Substitutions in a minibinder against the copper chaperone PCu(A)C

The target was the copper chaperone PCu(A)C from Oceanococcus atlanticus.

Target sequence: MKPLLATLFVVWLSACGAPEPATPMTQAEAVSIEEAWIRETPPGAKVSAGYMRLVNAADAPARLIGATLAEAARAEIHTMFMQDGMMRMRQLENGLEIPARGQAALKVGGDHLMLMGLNTALTSGAQLSLQLQFADGSSTNISVPVKPAMGAADSHAHH

Starting binder sequence: MSEKYKKLRSAFEKLYDADRELAYAVYDYFDEDEEDGIILWAIILKIDEILRKINEVLERIKRRE

Computed backbone of the complex, before any changes:
């Protein structure tokens, strides 16, 4: 009959010598959000667009899968493309991949965050709280300025 | 500023105003025919890109002058 010293040995293994592994970085922690902004809208507008650059510091890819904000009922990642001479959009249902040690962009004229079911006008100069959701279940909140349609900081160009 | 800058600036501002008027017009389509609304919205976002590129040229001219 073997004594239950195996239980004591398992406890000893847990206590002895093994360094605690570093907590893996979440995708939200690994991805920096840069140059984020949301397109202004006139009163009564139902849709707008959000733009940003996503920079991944991790050695593994990340994926932006969703976003939320209080001012919109939904936010989806959309791509724009030309088909048969017609400009079209569709949702990227699997989200936007950010390569390991790389970057991806949501940019004017390209992939973008489509904001739908707006409940208020989005006025240039406002700051909105945007939650970004990643494929590993992590999320981050950013404060995002509302800017004119072309994203220019200097509105002197318009008069 | 040069005459070439002033002419390009004027064209830019007219296009910017038209883009805003399109944005006002397109919102009615999302309630009645969402497919047409999506098409027009994609066009508006493309005009936004064109405006950004024109502004890049305006800024390059301004830096040289």

All structures and effects on binding described here were computed, not measured.

1. The first step applied Glu13Lys/Arg20Phe/Tyr24Leu/Leu45Ile to the starting binder, which served as the reference. In helix 1, Glu13 grazed the target's C-terminal tail, Arg20 grazed its Glu40 and Tyr24 rested on its Pro42. Leu45, in helix 2, packed against target Ala49, Met80 and His112. Predicted affinity decreased sharply, and the variant could not be placed reliably on the target. Disturbed packing at position 24 or 45 was plausible, but no single substitution could be blamed.

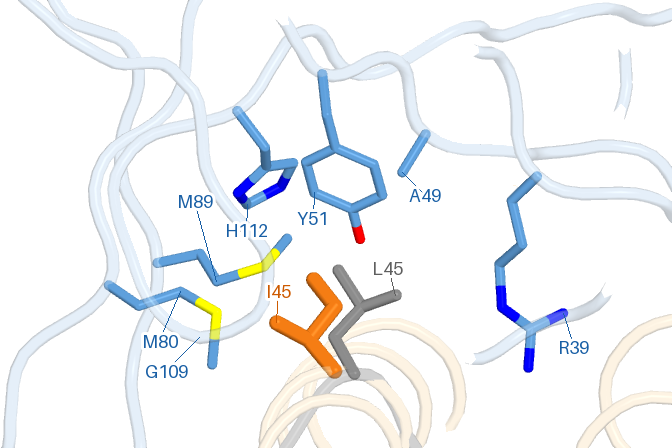
Leu45Ile, overlaid on the reference pose near target Ala49, Met80 and His112, with the old side chain gray, the new one orange and target residues blue. Dashes in these pictures mark polar contacts in a single prediction; some don't hold up in repeat predictions, and the text doesn't count them.

2. Asp48Arg replaced a helix 2 residue that formed a salt bridge with target Arg39 and touched Ala149. The variant ranked far worse in the prediction and had no dependable pose. The charge reversal probably turned an attraction to Arg39 into repulsion, while also adding bulk.

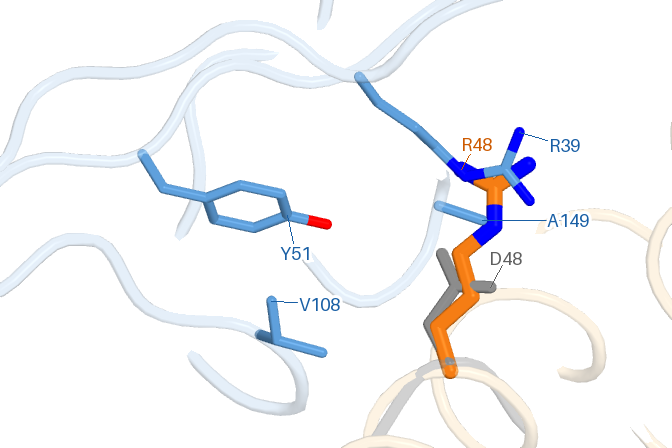
Asp48Arg, overlaid on the reference pose near target Arg39 and Ala149.

3. Glu13Thr shortened and neutralized a helix 1 side chain that only brushed target His156, Ala157 and His158. Predicted affinity was essentially unchanged, and the reference was kept. Thr13 made no lasting contact. Elsewhere, binder Glu32 and Glu35 gained polar contacts and Phe30 left target Val47. The glutamate's glancing contact with the tail apparently contributed little.

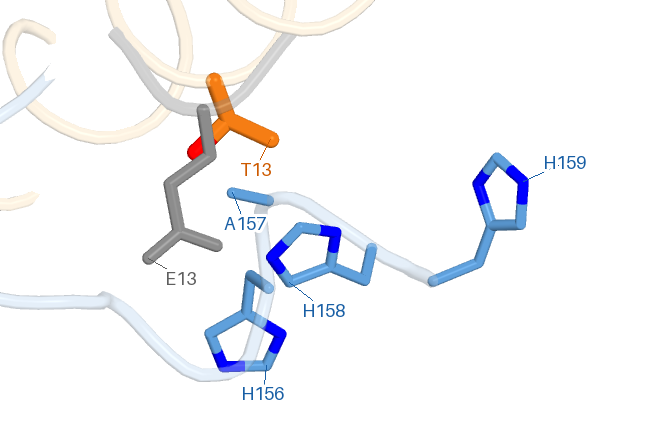
Glu13Thr beside target residues His156 to His159.

4. Trp41Phe reduced the size of a helix 2 aromatic residue that lay against target Arg39, Val47 and Ser48. The variant was a better predicted binder and became the reference. Phe41 kept Val47 and Ser48, left Arg39 and reached Ala49 and Met114, while binder Arg52 gained a hydrogen bond to the backbone of target Ala149. The smaller ring likely fitted this largely nonpolar strand surface more closely than the indole had.

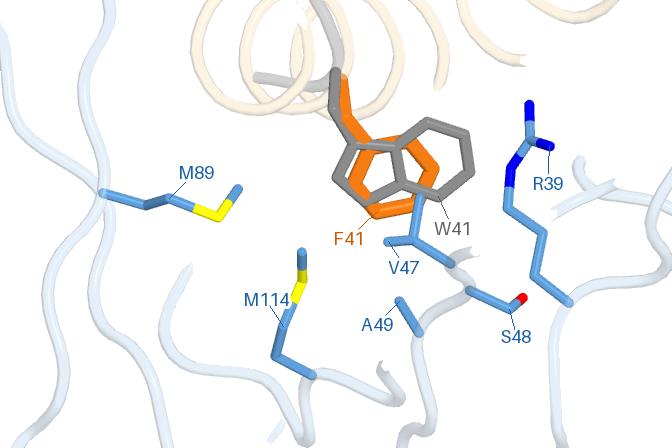
Trp41Phe with target Arg39, Val47, Ser48, Ala49 and Met114.

5. Asp48Glu added a methylene group to the binder's salt-bridge partner for target Arg39. This variant came out behind in the prediction. Glu48 kept the bridge and packed against target Arg39, Ala149 and Met150, but binder Asp19 lost its own bridge to Arg39. Taken with step 2, this suggested that length mattered as well as charge, with the shorter aspartate better placed to meet the arginine.

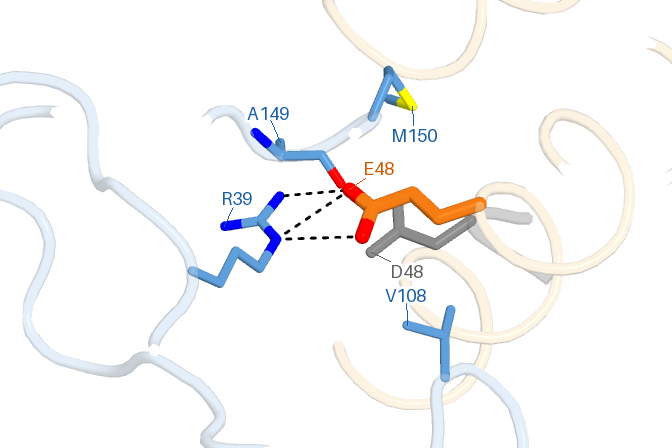
Asp48Glu with target Arg39, Ala149 and Met150.

6. Glu13Asp shortened a helix 1 residue that had no persistent target contact in the current reference. The variant ranked about level in the prediction and was not adopted. Asp13 also stayed free of the target, consistent with a peripheral position.

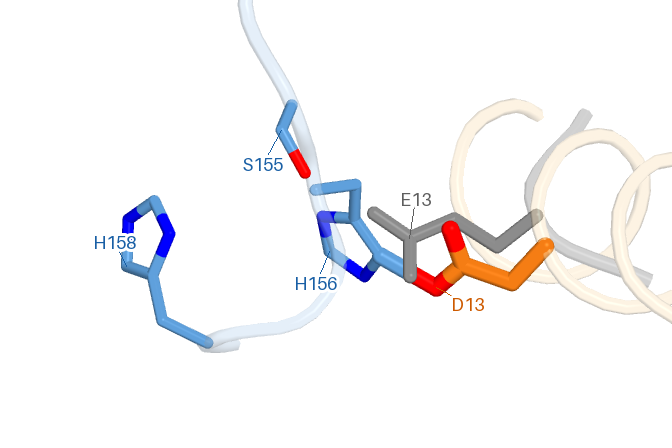
Glu13Asp near target Ser155, His156 and His158.

7. Tyr24Pro/Tyr27Phe/Ala42Arg/Leu45Gln altered both helices. Both tyrosines touched target Pro42, and Tyr27 also met Ala45 and Val47. Binder Ala42 lay against target Met87, Arg88 and Met89, and Leu45 against Ala49, Met80 and His112. The result was a much poorer predicted binder, with no well-defined pose. Proline could have distorted helix 1, arginine could have crowded the strand around target Arg88, and glutamine put a polar group into nonpolar packing. These effects could not be separated.

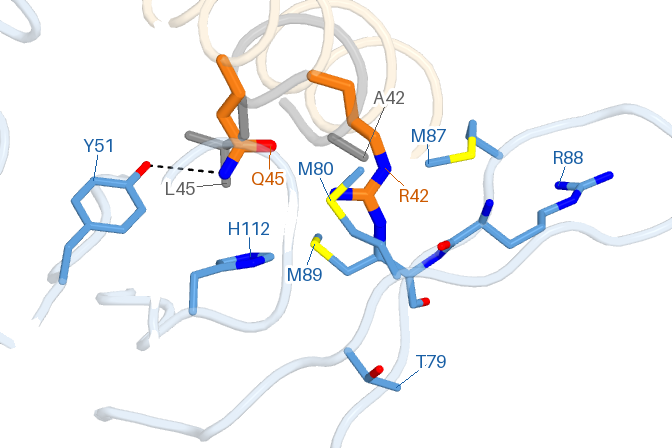
Leu45Gln and Ala42Arg with target Met80, Met87, Arg88, Met89 and His112.

8. Tyr27Met exchanged a helix 1 ring, which touched target Pro42, Ala45 and Val47, for a flexible, unbranched side chain. Predicted affinity increased, and the substitution was carried forward. Met27 packed against target Gly44 and Ala45, and binder Ala23 came into contact with Pro42. The slimmer residue may have let helix 1 settle more comfortably against this target loop.

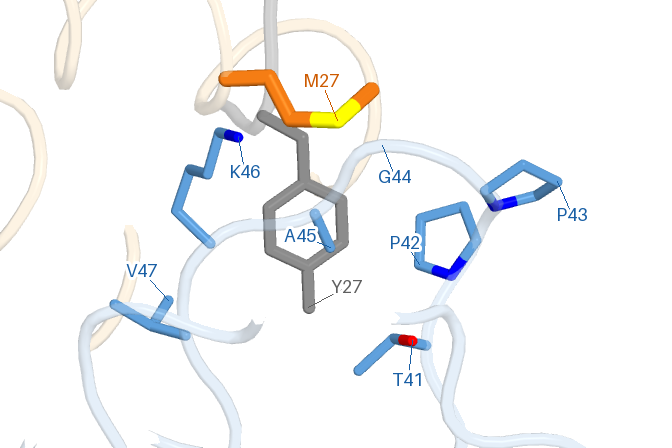
Tyr27Met beside the target segment from Thr41 to Val47.

9. The next step was Arg9Glu/Glu13Ala/Glu35Pro/Glu59Gln. In helix 1, Arg9 skimmed the target's tail and Glu13 now hydrogen-bonded to its His156. In helix 2, Glu35 brushed target Arg88 and Glu59 made no regular contact. The variant fell far behind in the prediction. Of the new residues, only Glu9 touched the target, grazing His156. Binder Phe30 lost target Val47, and Ile38 lost Met89. Proline may have disturbed the nearby part of helix 2, although it was not tested alone.

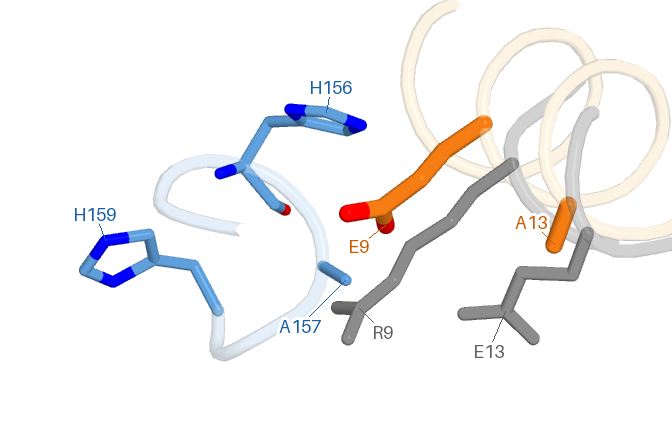
Glu13Ala and Arg9Glu near target His156, Ala157 and His159.

10. Ile38Met replaced a branched helix 2 residue that packed against target Met89. Predicted affinity stayed about the same, so the reference stood. Met38 touched both Met89 and Met114, and binder Glu35 gained a salt bridge with target Arg88. Either hydrophobic residue seemed adequate here, and the added contacts brought no evident benefit.

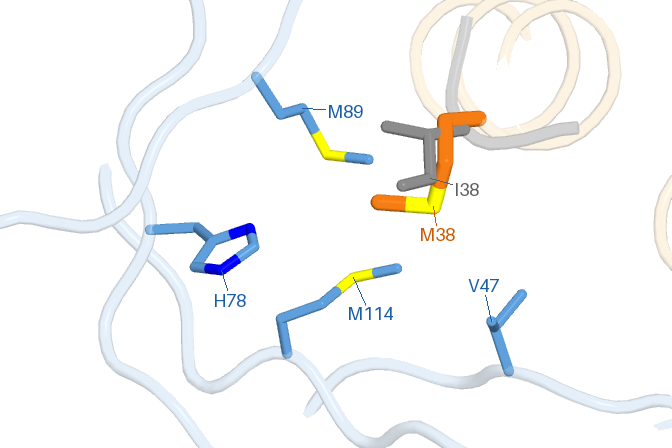
Ile38Met with target Val47, His78, Met89 and Met114.

11. Lys46Val placed a short, branched residue in helix 2, where the lysine had lain against target Met87. Predicted affinity dropped steeply. Val46 still touched Met87, but binder Ile39, Glu49 and Asn55 lost their contacts with target Met86, Gly109 and Met150, respectively. Because these losses were spread along the helix, valine's short reach or low helix propensity may have changed how the whole helix sat.

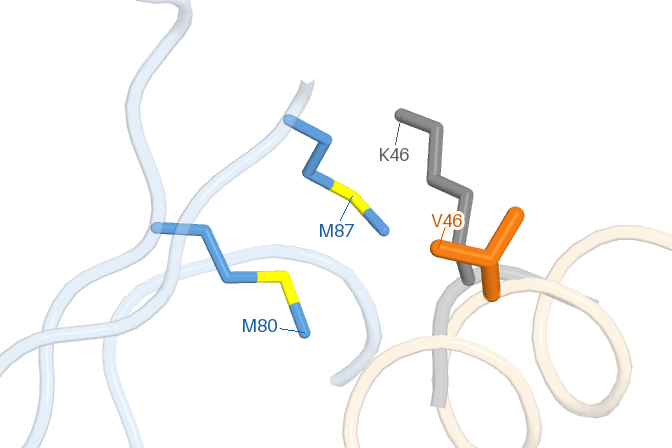
Lys46Val with target Met80 and Met87.

12. Glu13Asp/Asp19His/Asp28Glu/Ile38Met combined changes in helix 1 with one in helix 2. Glu13 had hydrogen-bonded to target His156, Asp19 had a salt bridge with Arg39, Asp28 had no stable contact, and Ile38 touched Met89. The combination came out ahead in the prediction and became the reference. Asp13 touched target His159, His19 only grazed Arg39, Glu28 skimmed the loop from Pro42 to Lys46, and Met38 moved to Val47. Binder Tyr24 gained a hydrogen bond to target Glu40, while Met27 shifted onto Thr41 and formed a backbone-to-backbone hydrogen bond with target Lys46. Glu13Asp and Ile38Met had each been neutral alone, so the gain may have come from the other substitutions or from the combination, perhaps through this new seating against the loop.

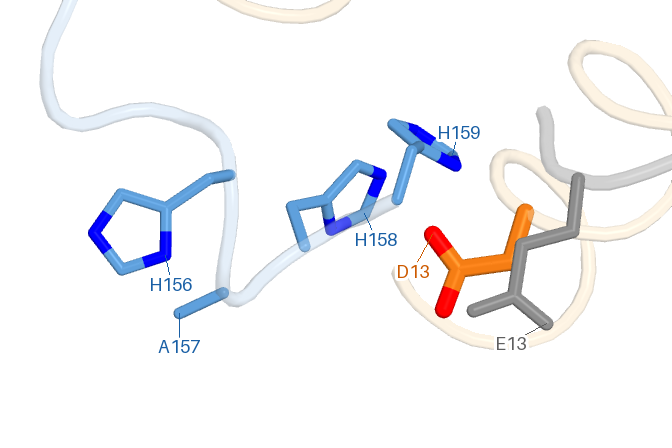
Glu13Asp beside target residues His156 to His159.

13. Ala11Gly removed a helix 1 methyl group that had no sustained contact with the target. The predicted ranking hardly moved, and the reference was retained. Gly11 also made no contact, and binder Asp31 lost a salt bridge with target Lys46. Neither the methyl group nor that bridge appeared important.

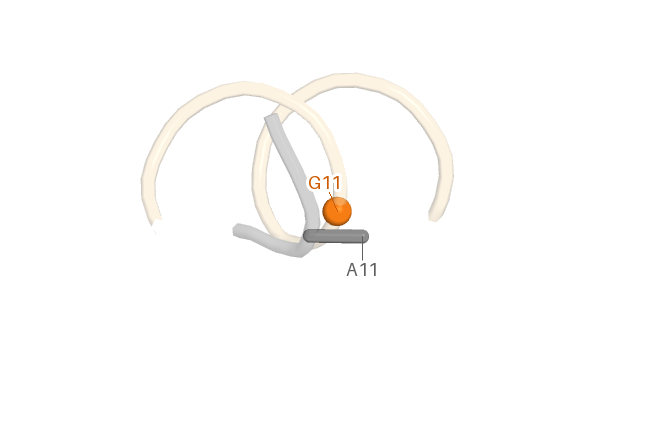
Ala11Gly, with no target residue close enough to be drawn.

14. Phe12Leu/Lys46Arg changed a helix 1 contact with target Met150 and the helix 2 contact with target Met87. The variant was a comparable predicted binder and was not carried forward. Leu12 no longer reached Met150, Arg46 kept Met87, and binder Met38 moved from target Val47 to Met114. Unless opposing effects cancelled, the Phe12 contact was dispensable and arginine, long and helix-compatible like lysine, suited position 46 better than valine had.

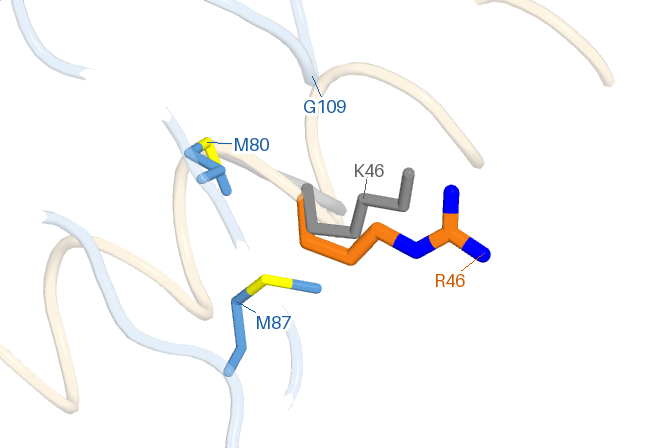
Lys46Arg with target Met80, Met87 and Gly109.

15. Asp13Glu/Gly37Ser altered a helix 1 residue touching target His159 and a helix 2 glycine with no regular target contact. The pair ranked better in the prediction and formed the new reference. Neither new residue held a contact, but binder Phe30, in the loop between the helices, gained target Val47 and Met114, and Met38 regained Met89. The polar contacts of binder Tyr24 and Asp31 were lost. Since aspartate and glutamate had been equivalent in step 6, serine may have helped by steadying helix 2, but it was not tested alone.

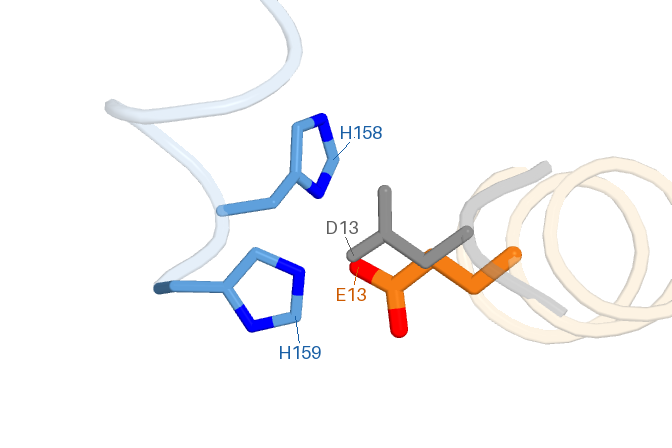
Asp13Glu near target His158 and His159.

16. Met27Tyr restored the starting residue at this helix 1 position. The methionine now packed against target Thr41, Pro42, Val47 and Ser48, and its backbone bonded to that of target Lys46. The variant was a far poorer predicted binder. Tyr27 touched only Pro42 and Ala45, and the backbone bond disappeared. Binder Phe30 also lost target Val47 and Met114, and Glu32 lost its salt bridge with target Arg74. In agreement with step 8, the rigid ring probably prevented a close approach to the loop.

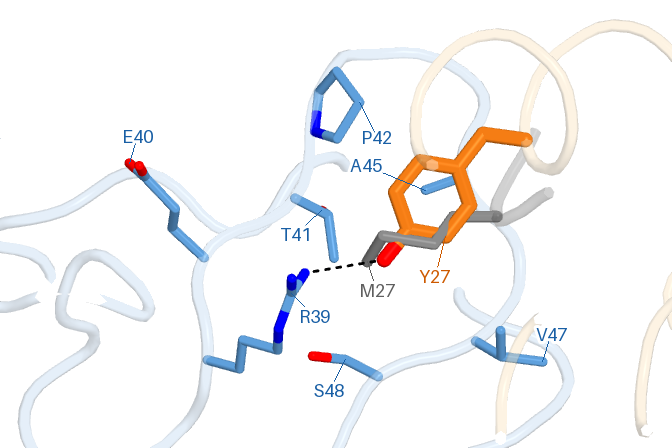
Met27Tyr with target Thr41, Pro42, Ala45, Val47 and Ser48.

17. Phe12Asn/Met38Ile/Phe41Lys/Glu49Phe changed residues in both helices. Phe12 had touched target Met150, Met38 and Phe41 shared Met89 and Met114, Phe41 also covered Val47 and Ser48, and Glu49 lay on Val108 and Gly109. Predicted affinity decreased greatly, and no trustworthy pose emerged. Isoleucine at 38 and loss of the Phe12 contact had been tolerated earlier. Suspicion therefore fell on the charge introduced into nonpolar packing at 41 or the ring at 49, though neither was isolated.

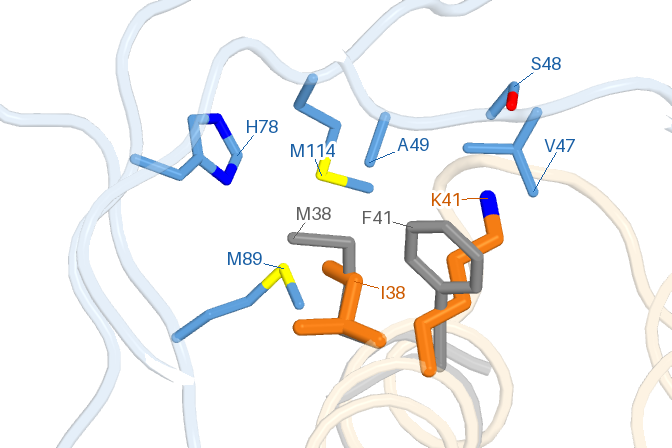
Phe41Lys and Met38Ile, overlaid on the reference pose near target Val47, Ser48, Met89 and Met114.

18. Ile44Glu/Arg52Met acted on helix 2. Ile44 barely reached target Arg39, whereas Arg52 packed against Val108 and Met150 and hydrogen-bonded to the backbone of Ala149 and Met150. The variant came out far behind in the prediction. Glu44 formed a salt bridge with Arg39, and Met52 kept the packing but lost the hydrogen bonds. Binder Met27 also lost target Thr41, Val47 and its backbone bond to target Lys46. The new bridge evidently did not compensate, and either the missing guanidinium group or the added charge at 44 could have been responsible.

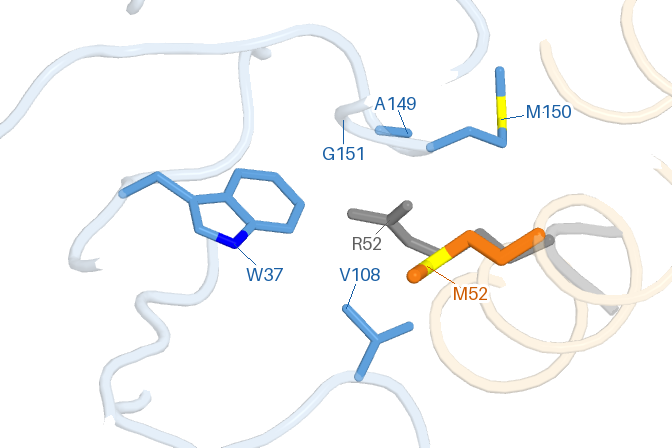
Arg52Met with target Val108, Ala149, Met150 and Gly151.

The best design was the reference from step 15, which carried Asp19His/Tyr27Met/Asp28Glu/Gly37Ser/Ile38Met/Trp41Phe. It ranked far better than the starting binder in the prediction, and its interface was modelled with confidence.

Final binder sequence: MSEKYKKLRSAFEKLYDAHRELAYAVMEYFDEDEEDSMILFAIILKIDEILRKINEVLERIKRRE

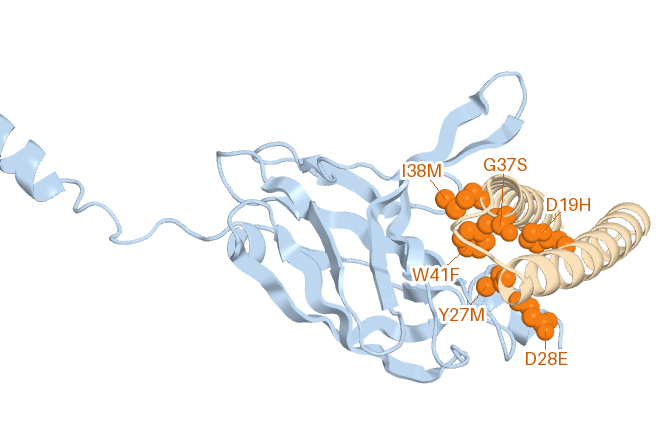
The final complex, with the target pale blue, the binder pale orange and side chains that differ from the start shown as orange spheres.

Overall, the predictions favored a binder that covered the target's methionine-rich strands with nonpolar side chains of moderate size. Phenylalanine was preferred to tryptophan at binder position 41, against target Val47, Ser48, Met89 and Met114. Phe30 and methionine or isoleucine at 38 extended this patch. Binder Ala42 and Leu45 continued it across target Met87, Met89 and Met80, although they were changed only alongside other residues. At 27, flexible methionine was clearly preferred to tyrosine against the target segment from Thr41 to Ser48.

Among polar residues, the predictions favored aspartate at 48, facing target Arg39, over both glutamate and arginine. Position 46 suited a long side chain, lysine or probably arginine, along target Met87. Arg52, which bonded to the backbone of target Ala149 and Met150, appeared worth keeping, although that evidence came from a paired substitution. Binder positions 11 and 13 mattered little when changed alone.

The predictions argued against tyrosine at 27, valine at 46 and a positive charge at 48. Less conclusively, they also disfavored proline in the helices and polar or charged residues at 41, 42 and 45. An added contact or salt bridge did not by itself make a better predicted binder.